The target was an ABM domain-containing protein from Bacteroidota.

Target sequence: MVIEYIRYQVELSGREAFLAAYTQAAAQLDASPYCLTYQLSECLEEAGQFILRIEWTSAGEHLDGFRKSDLFPAFFAHVKGFFTSIQEMRHYQFIPLHGKKEPAA

Starting antibody Fv, with heavy and light chains each numbered sequentially: VH: EVQLVQSGAEVKKPGASVKVSCKASGYTFTSYFMYWVRQAPGQGLEWIGEIFVYFGVTNFNEKFKSRATLTVDTSTSTAYLELSSLRSEDTAVYYCARDPEGDYWGQGTLVTVSS VL: DIQMTQSPSSLSASVGDRVTITCKASQNIDDVVAWFQQKPGKAPKGLIRSADYLESGVPSRFSGSGSGTDFTLTISSLQPEDFATYYCQQYLNAPRTFGQGTKVEIK

Structure prediction before any mutation:
């Protein structure tokens, strides 16, 4: 399992279009047997900056299994207008250092 | 069926430029990277660079970055490698390939640089 | 740049032998390794992708294994048509880099 982080810088005028694009593109991630989870977050300190976190079964299955499947052209069609807004896109090894606490009621 | 068909062999003098074409068919040309790889006689494989066809965005091996140009013509589904300021050590077979697994390689283009 | 160190540089083996070729990456590349076969005068041919995924039409005597930094291509029973040079390649990050090659000669 690896984690892909994609950092975007989106102009504020395009923020709603970006969110709508990823809402639709999520269907292709849901359909992929290689995508385990995905999360989109917006930076509080700098509006329009986003991080997409995707867990893949492996980097090879992302790059070969998803990117070469019929799901990828459909996924890309939704988000292609934001390709030049990508600031960083890399795979990360999961390090099993994690914790969870119950939030206060 | 995916096919990559390259232009014919070239003979060039040192200092000249060469432009090798790679015509793609059988897949969505704009959705993938095109790689360029070369092989000097009796040597191993050397990656030159890649282009993401949709945007024309390129990445190069630093060895070639000052002399290599990668372009595409989406209306003909054709990728191009241009290498300038040729030297005798640029004598090689030049290949185009789609994606890194290599099932989809062009047949190769021999470029000979001789004085 | 990610370096791919391939060994041995050459080997001689008989038909029916088990042949093993190794490739070491200079850093963790997960499973993002491909293996290629090249015969003289021909373009390389993909054998394996994602370290262990056999390409379509490739005989089942070829297999790949490994993750992280250490990768292996195995030919379980060498055939006369397997005389070739074999290359590993990492494709996680640019520049995409090849091993130096292993020439397999059949005696």
């Amino acid at each position: 399992m690896v984690i892909e982080y994609i950092r975007y810088q989106v102009e504020l005028s395009g923020r709603e279009a970006f969110l709508a694009a990823y809402t639709q593109a999520a269907a292709q991630l849901d359909a992929s047997p290689y995508c385990l989870t995905y999360q989109l977050s917006e930076c509080l300190e700098e509006a329009g900056q986003f991080i997409l976190r995707i867990e893949w079964t492996s980097a090879g299955e992302h790059l070969d299994g998803f990117r070469k499947s019929d799901l990828f052209p459909a996924f890309f069609a939704h988000v292609k207008g934001f390709f030049t807004s990508i600031q960083e896109m890399r795979h990360y090894q999961f390090i099993p250092l994690h914790g969870k606490k119950e939030p206060a009621a | 069926e995916v096919q990559l068909v390259q232009s014919g062999a070239e003979v060039k003098k040192p200092g000249a430029s060469v432009k090798v074409s790679c015509k793609a068919s059988g897949y969505t040309f704009t959705s993938y990277f095109m790689y360029w790889v070369r092989q000097a006689p009796g040597q191993g494989l050397e990656w030159i660079g890649e282009i993401f066809v949709y945007f024309g965005v390129t990445n190069f091996n630093e060895k070639f970055k000052s002399r290599a140009t990668l372009t595409v013509d989406t209306s003909t589904s054709t990728a191009y490698l241009e290498l300038s300021s040729l030297r005798s050590e640029d004598t090689a077979v030049y290949y185009c390939a789609r994606d890194p697994e290599g099932d989809y390689w062009g047949q190769g283009t021999l470029v000979t640089v001789s004085s | 740049d990610i370096q791919m160190t391939q060994s041995p540089s050459s080997l001689s083996a008989s038909v029916g032998d088990r042949v093993t070729i190794t490739c070491k990456a200079s850093q963790n590349i997960d499973d993002v390794v491909a293996w290629f076969q090249q015969k003289p005068g021909k373009a390389p041919k993909g054998l394996i992708r994602s370290a262990d995924y056999l390409e379509s039409g490739v005989p089942s005597r070829f297999s790949g294994s490994g993750s992280g930094t250490d990768f292996t291509l195995t030919i379980s029973s060498l055939q006369p048509e397997d005389f070739a040079t074999y290359y590993c390649q990492q494709y996680l990050n640019a520049p995409r880099t090849f091993g130096q090659g292993t020439k397999v000669e059949i005696k």

All structures and effects on binding were computed rather than measured, and reflect a prediction model's assessment of the interface.

## Mutant 1

Light R49K replaced an arginine that lay against target Asp64, near the like-charged Lys68. Light S50I replaced a serine hydrogen-bonded to target Asp64 and the Gly60 backbone. Predicted affinity was higher, and this became the working design. Light Lys49 kept the Asp64 contact without approaching Lys68, probably easing repulsion, while light Ile50 rested against target Gly60, Glu61 and Asp64.

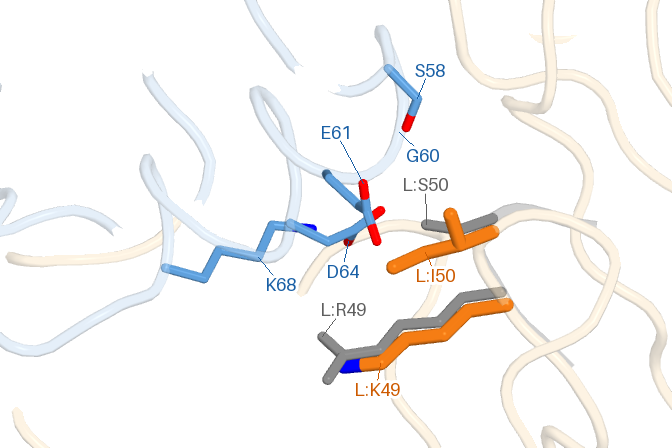
Light R49K and S50I (old side chains gray, new orange) beside target Gly60, Glu61, Asp64 and Lys68 (blue). Only one of the repeated predictions is pictured each time, with dashes for its possible hydrogen bonds; the discussion ignores those that don't recur across predictions.

## Mutant 2

Light I50S restored serine beside target Gly60, Glu61 and Asp64, while heavy F29S, heavy P100S and light D52T changed residues without stable target contacts. Predicted affinity rose, and all four were kept. Light Ser50 regained both hydrogen bonds, and heavy Ser29 and Ser100 grazed target Pro73 and Lys68, respectively. Light Leu92 gained contact with target His91. Heavy Glu101 lost its salt bridge to target Lys68 but also its unfavorable approach to Asp64. Several of these changes could have contributed.

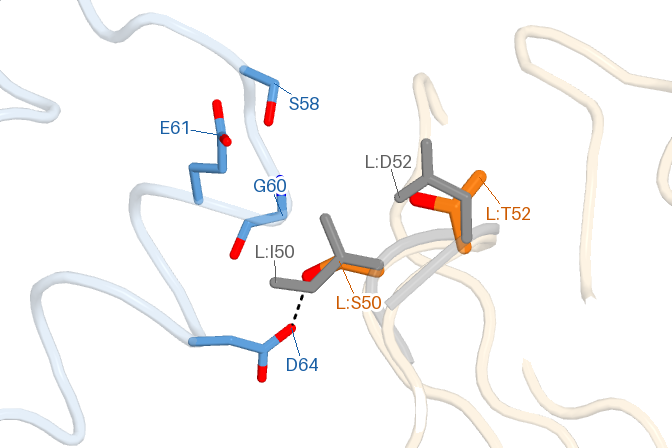
Light I50S and D52T with target Gly60, Glu61 and Asp64.

## Mutant 3

Light V32A shortened a side chain touching target Ala59 and Leu63, and light R96L replaced an arginine with no persistent target contact. The pair gave higher predicted affinity and joined the working design. Light Ala32 only brushed the target and light Leu96 stayed clear. However, heavy Phe33 now met target Arg67 and Phe72, and heavy Glu50 formed a salt bridge with Arg67. The benefit may thus have been indirect, outweighing heavy Tyr54's lost contacts with target Phe76 and Lys80.

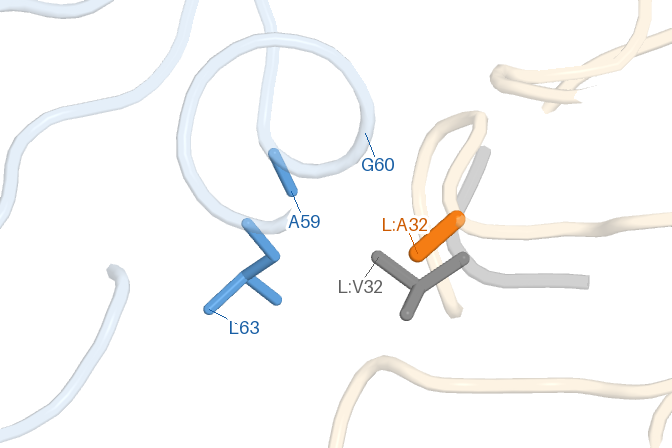
Light V32A beside target Ala59, Gly60 and Leu63.

## Mutant 4

Heavy F52L and F55T removed rings that together covered target Phe72, Pro73, Phe76, Ala77 and Lys80. Light Y91W enlarged a ring lying against target Gly60, Leu63 and Asp64. Predicted affinity was much lower, and the mutant was discarded. Heavy Leu52 retained only target Phe72, heavy Thr55 only Phe76, and light Trp91 contacted target Lys68 instead of its former site. Lost packing in both patches was the likely cause.

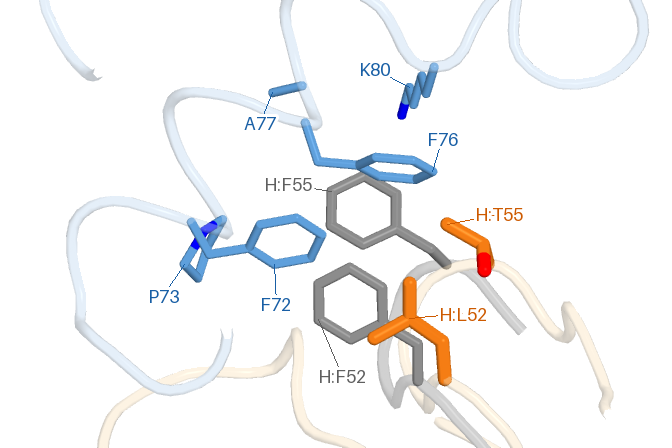
Heavy F52L and F55T with target Phe72, Pro73, Phe76, Ala77 and Lys80.

## Mutant 5

Heavy F52Y added a hydroxyl to the ring touching target Phe72, Pro73 and Phe76. Heavy E101A removed an acid near target Asp70, and light K49R replaced the lysine salt-bridged to target Asp64. With lower predicted affinity, none was retained. Heavy Tyr52 lost Pro73, and light Arg49 kept the bridge but approached target Lys68, suggesting poorer packing and renewed repulsion.

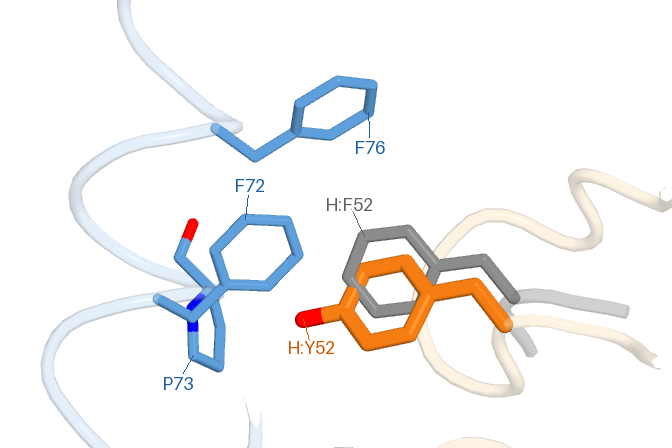
Heavy F52Y beside target Phe72, Pro73 and Phe76.

## Mutant 6

Heavy S100P, light A32V and light K49R restored three starting residues. The serine had grazed target Lys68, the alanine had brushed Ala59 and Gly60, and the lysine had paired with Asp64. Predicted affinity fell sharply, so the working design stood. Light Val32 regained its packing, but light Arg49 sat near target Lys68 without bridging Asp64, and heavy Glu50 lost its bridge to target Arg67. These electrostatic costs apparently outweighed new hydrogen bonds to Asp64.

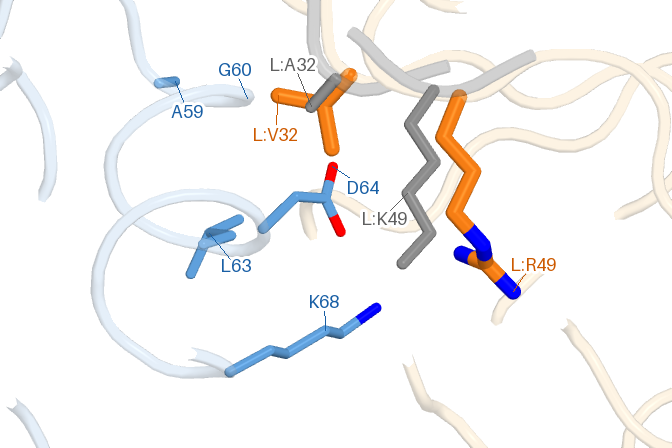
Light A32V and K49R with target Ala59, Leu63, Asp64 and Lys68.

## Mutant 7

Light D30E lengthened an aspartate that touched target Val2 and hydrogen-bonded to the Ala59 backbone, while light K49R altered the partner of target Asp64. Predicted affinity was lower, and both were dropped. Light Glu30 preserved its contacts and added target Ser58. Light Arg49 again neared target Lys68, making repulsion the more visible explanation.

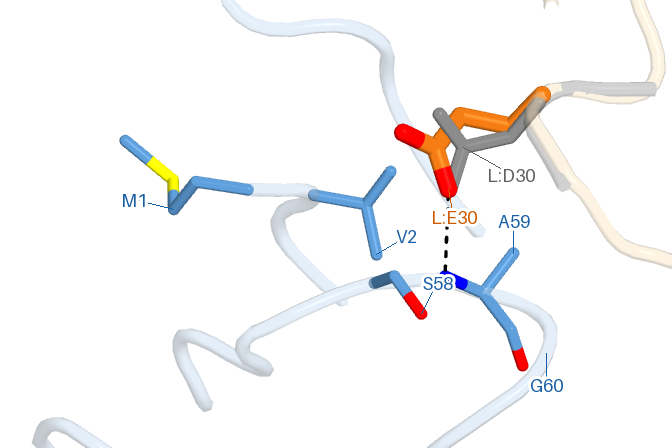
Light D30E beside target Val2, Ser58 and Ala59.

## Mutant 8

Light K49Y, S50F and Y91I changed residues that collectively contacted target Gly60, Leu63 and Asp64, and heavy S100G removed the serine beside target Lys68. The result was far lower predicted affinity, and the mutant was set aside. The antibody could not be placed reliably on the target, so no specific contact explained the decline.

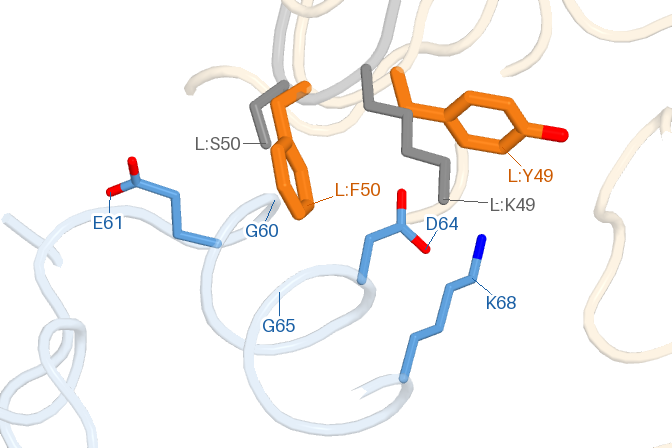
Light K49Y and S50F with target Gly60, Glu61, Asp64 and Lys68.

## Mutant 9

Heavy F52L replaced the ring against target Phe72, Pro73 and Phe76. Light S50P replaced the serine bonded to target Gly60, and light Y91F removed the hydroxyl from the ring over Gly60, Leu63 and Asp64. Higher predicted affinity made this the working design. Heavy Leu52 held both target phenylalanines, light Pro50 rested on Gly60, and light Phe91 kept the ring's contacts. Nonpolar packing seemed sufficient here, and heavy Glu101 no longer approached target Asp70. Leucine's acceptance suggested that mutant 4 had suffered mainly from its other mutations.

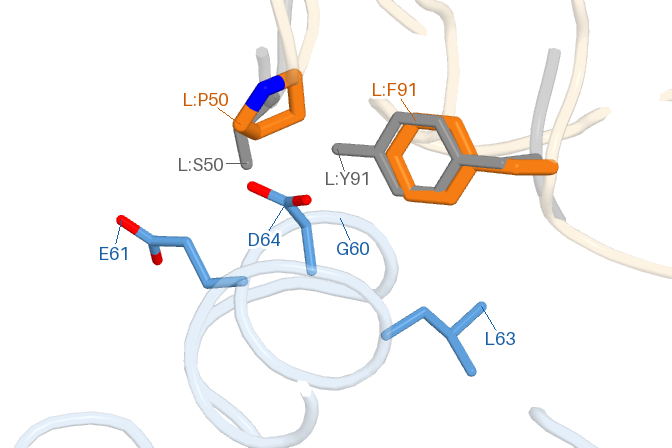
Light S50P and Y91F with target Gly60, Leu63 and Asp64.

## Mutant 10

Heavy L52K introduced charge where leucine touched target Phe72 and Phe76. Light D30V and Y53N replaced residues hydrogen-bonded to the target's Ala59 backbone and Glu61, respectively. Predicted affinity dropped steeply, and none was kept. Both hydrogen bonds disappeared, and heavy Lys52 remained against the aromatic rings, where shielding its charge from water was probably costly.

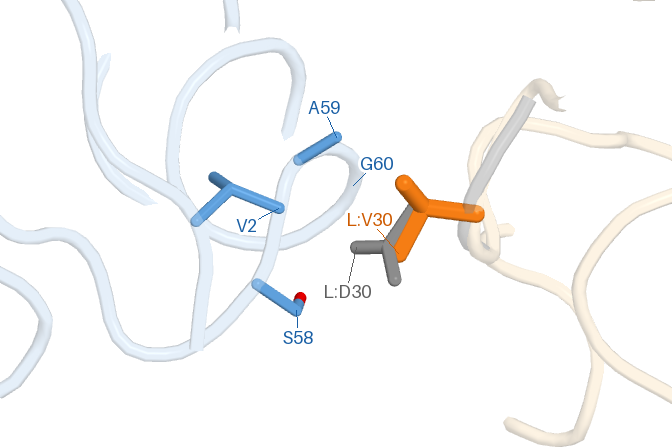
Light D30V beside target Val2 and Ala59.

## Mutant 11

Light D31T replaced an aspartate hydrogen-bonded to target Ser58 and the Gly60 backbone, and light L92P replaced the leucine against target His91. This mutant had much lower predicted affinity and was discarded. Light Thr31 preserved both bonds, whereas light Pro92 lost His91 and only skimmed target Leu63. Proline may have strained the loop, but since other interactions were gained, the contacts did not fully explain the loss.

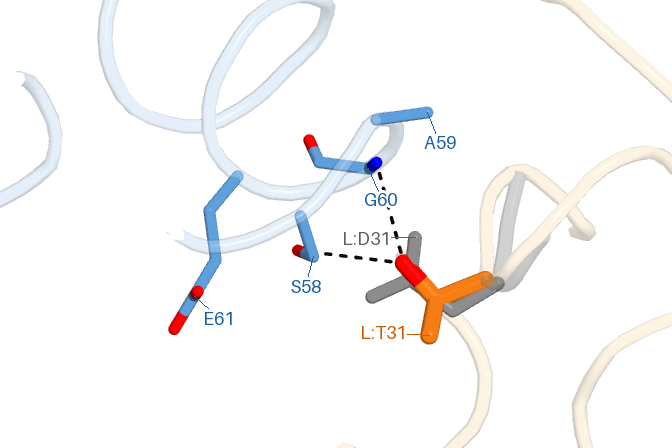
Light D31T beside target Ser58 and Gly60.

## Mutant 12

Heavy D99N neutralized an aspartate that bridged to target Lys68 while lying near Asp64, and light P50H enlarged the residue on target Gly60. Predicted affinity declined, leaving the working design unchanged. Light His50 gained a hydrogen bond to target Asp64, but light Lys49 lost its packing there. Heavy Asn99 touched Lys68 without a salt bridge, plausibly an important loss.

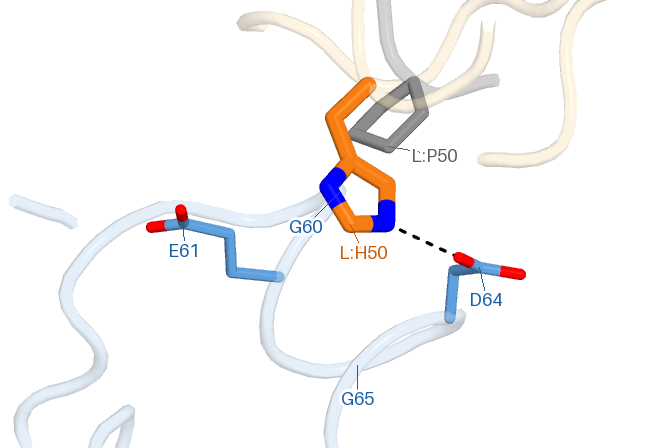
Light P50H with target Gly60, Glu61 and Asp64.

## Mutant 13

Heavy S100I enlarged the serine near target Lys68, heavy E101A removed an acid now lacking stable contacts, and light F91Y restored the hydroxyl beside target Gly60, Leu63 and Asp64. Together they lowered predicted affinity and were not adopted. Light Tyr91 hydrogen-bonded to the Gly60 backbone, and heavy Ile100 grazed target Leu63 and Arg67. Heavy Asp99 lost its bridge to target Lys68, again implicating that pairing.

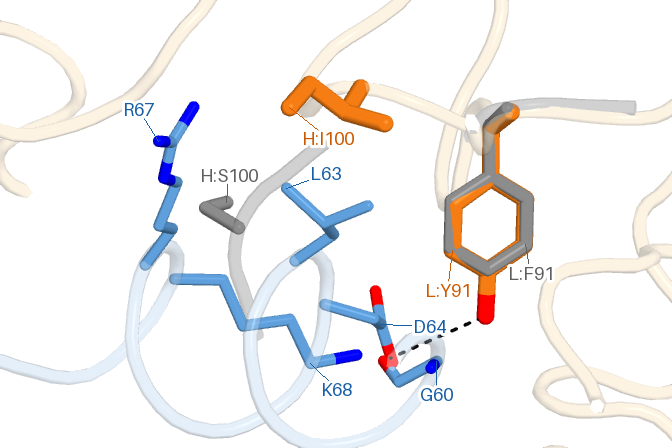
Light F91Y and heavy S100I with target Gly60, Leu63, Arg67 and Lys68.

## Mutant 14

Heavy S100P, light K49R and light F91Y reverted the serine by target Lys68, the lysine paired with Asp64 and the ring over Gly60, Leu63 and Asp64. Predicted affinity was far lower, and the working design was retained. Light Tyr91 hydrogen-bonded to Asp64 and heavy Pro100 touched Lys68, but light Arg49 brought back the like-charge approach. Mutant 6 shared this proline and arginine, suggesting an unfavorable combination.

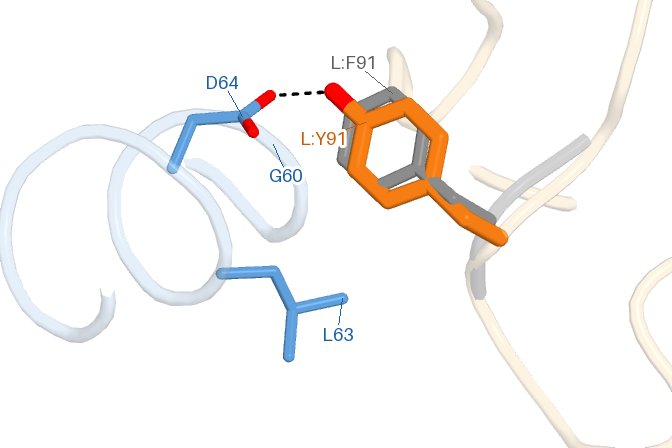
Light F91Y beside target Gly60, Leu63 and Asp64.

## Mutant 15

Heavy F33Y altered the ring against target Arg67 and Phe72, heavy S100R replaced the serine near target Lys68, and light Y53R replaced a tyrosine hydrogen-bonded to target Glu61. Lower predicted affinity ruled out the set. Light Arg53 formed a salt bridge with Glu61, but heavy Tyr33 scarcely reached Arg67 and heavy Arg100 found no lasting partner. The antibody shifted and heavy Leu52 left target Phe72 and Phe76, probably costing more than the bridge supplied.

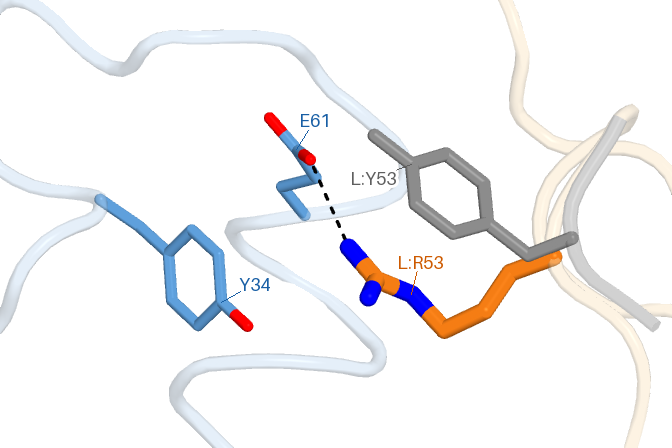
Light Y53R with target Tyr34 and Glu61.

## What the predictions favored

Mutant 9 was the best design overall, with much higher predicted affinity than the starting antibody.

Final sequence: VH: EVQLVQSGAEVKKPGASVKVSCKASGYTSTSYFMYWVRQAPGQGLEWIGEILVYFGVTNFNEKFKSRATLTVDTSTSTAYLELSSLRSEDTAVYYCARDSEGDYWGQGTLVTVSS VL: DIQMTQSPSSLSASVGDRVTITCKASQNIDDAVAWFQQKPGKAPKGLIKPATYLESGVPSRFSGSGSGTDFTLTISSLQPEDFATYYCQQFLNAPLTFGQGTKVEIK

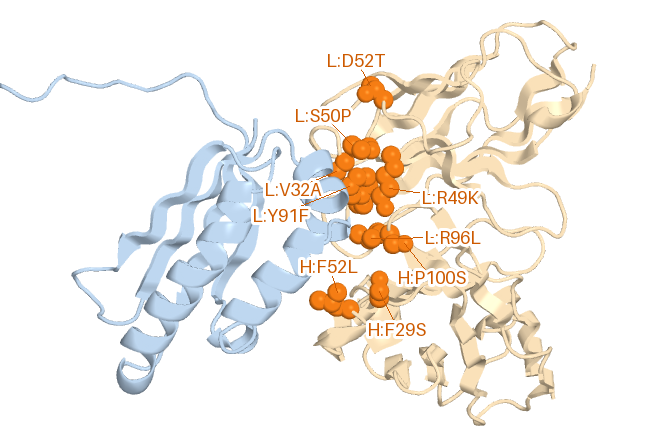
The final complex, with the target pale blue, the antibody pale orange and side chains differing from the start as orange spheres.

Because mutations always came in groups, individual preferences remained inferences. In the heavy chain, the predictions favored nonpolar Phe33, Leu52, Phe55 and Val57 over the target patch containing Phe72, Phe76 and Phe83. They also favored acidic heavy Asp99 opposite target Lys68, with small, polar heavy Ser100 beside it.

In the light chain, they favored Lys49 paired with target Asp64, compact Pro50 and aromatic Phe91 around target Gly60, and a small Ala32. Light Leu92 covered target His91, while light Asn28, Asp30, Asp31 and Tyr53 supplied hydrogen bonds to target Gln93, the Ser58 to Gly60 stretch and Glu61.

The predictions argued against arginine at light 49, especially with proline at heavy 100, and against combinations that put charge on the aromatic patch, shrank heavy Phe55, or placed tryptophan at light 91 or proline at light 92. Extra polar contacts did not raise predicted affinity when the aromatic packing or heavy Asp99's salt bridge was sacrificed.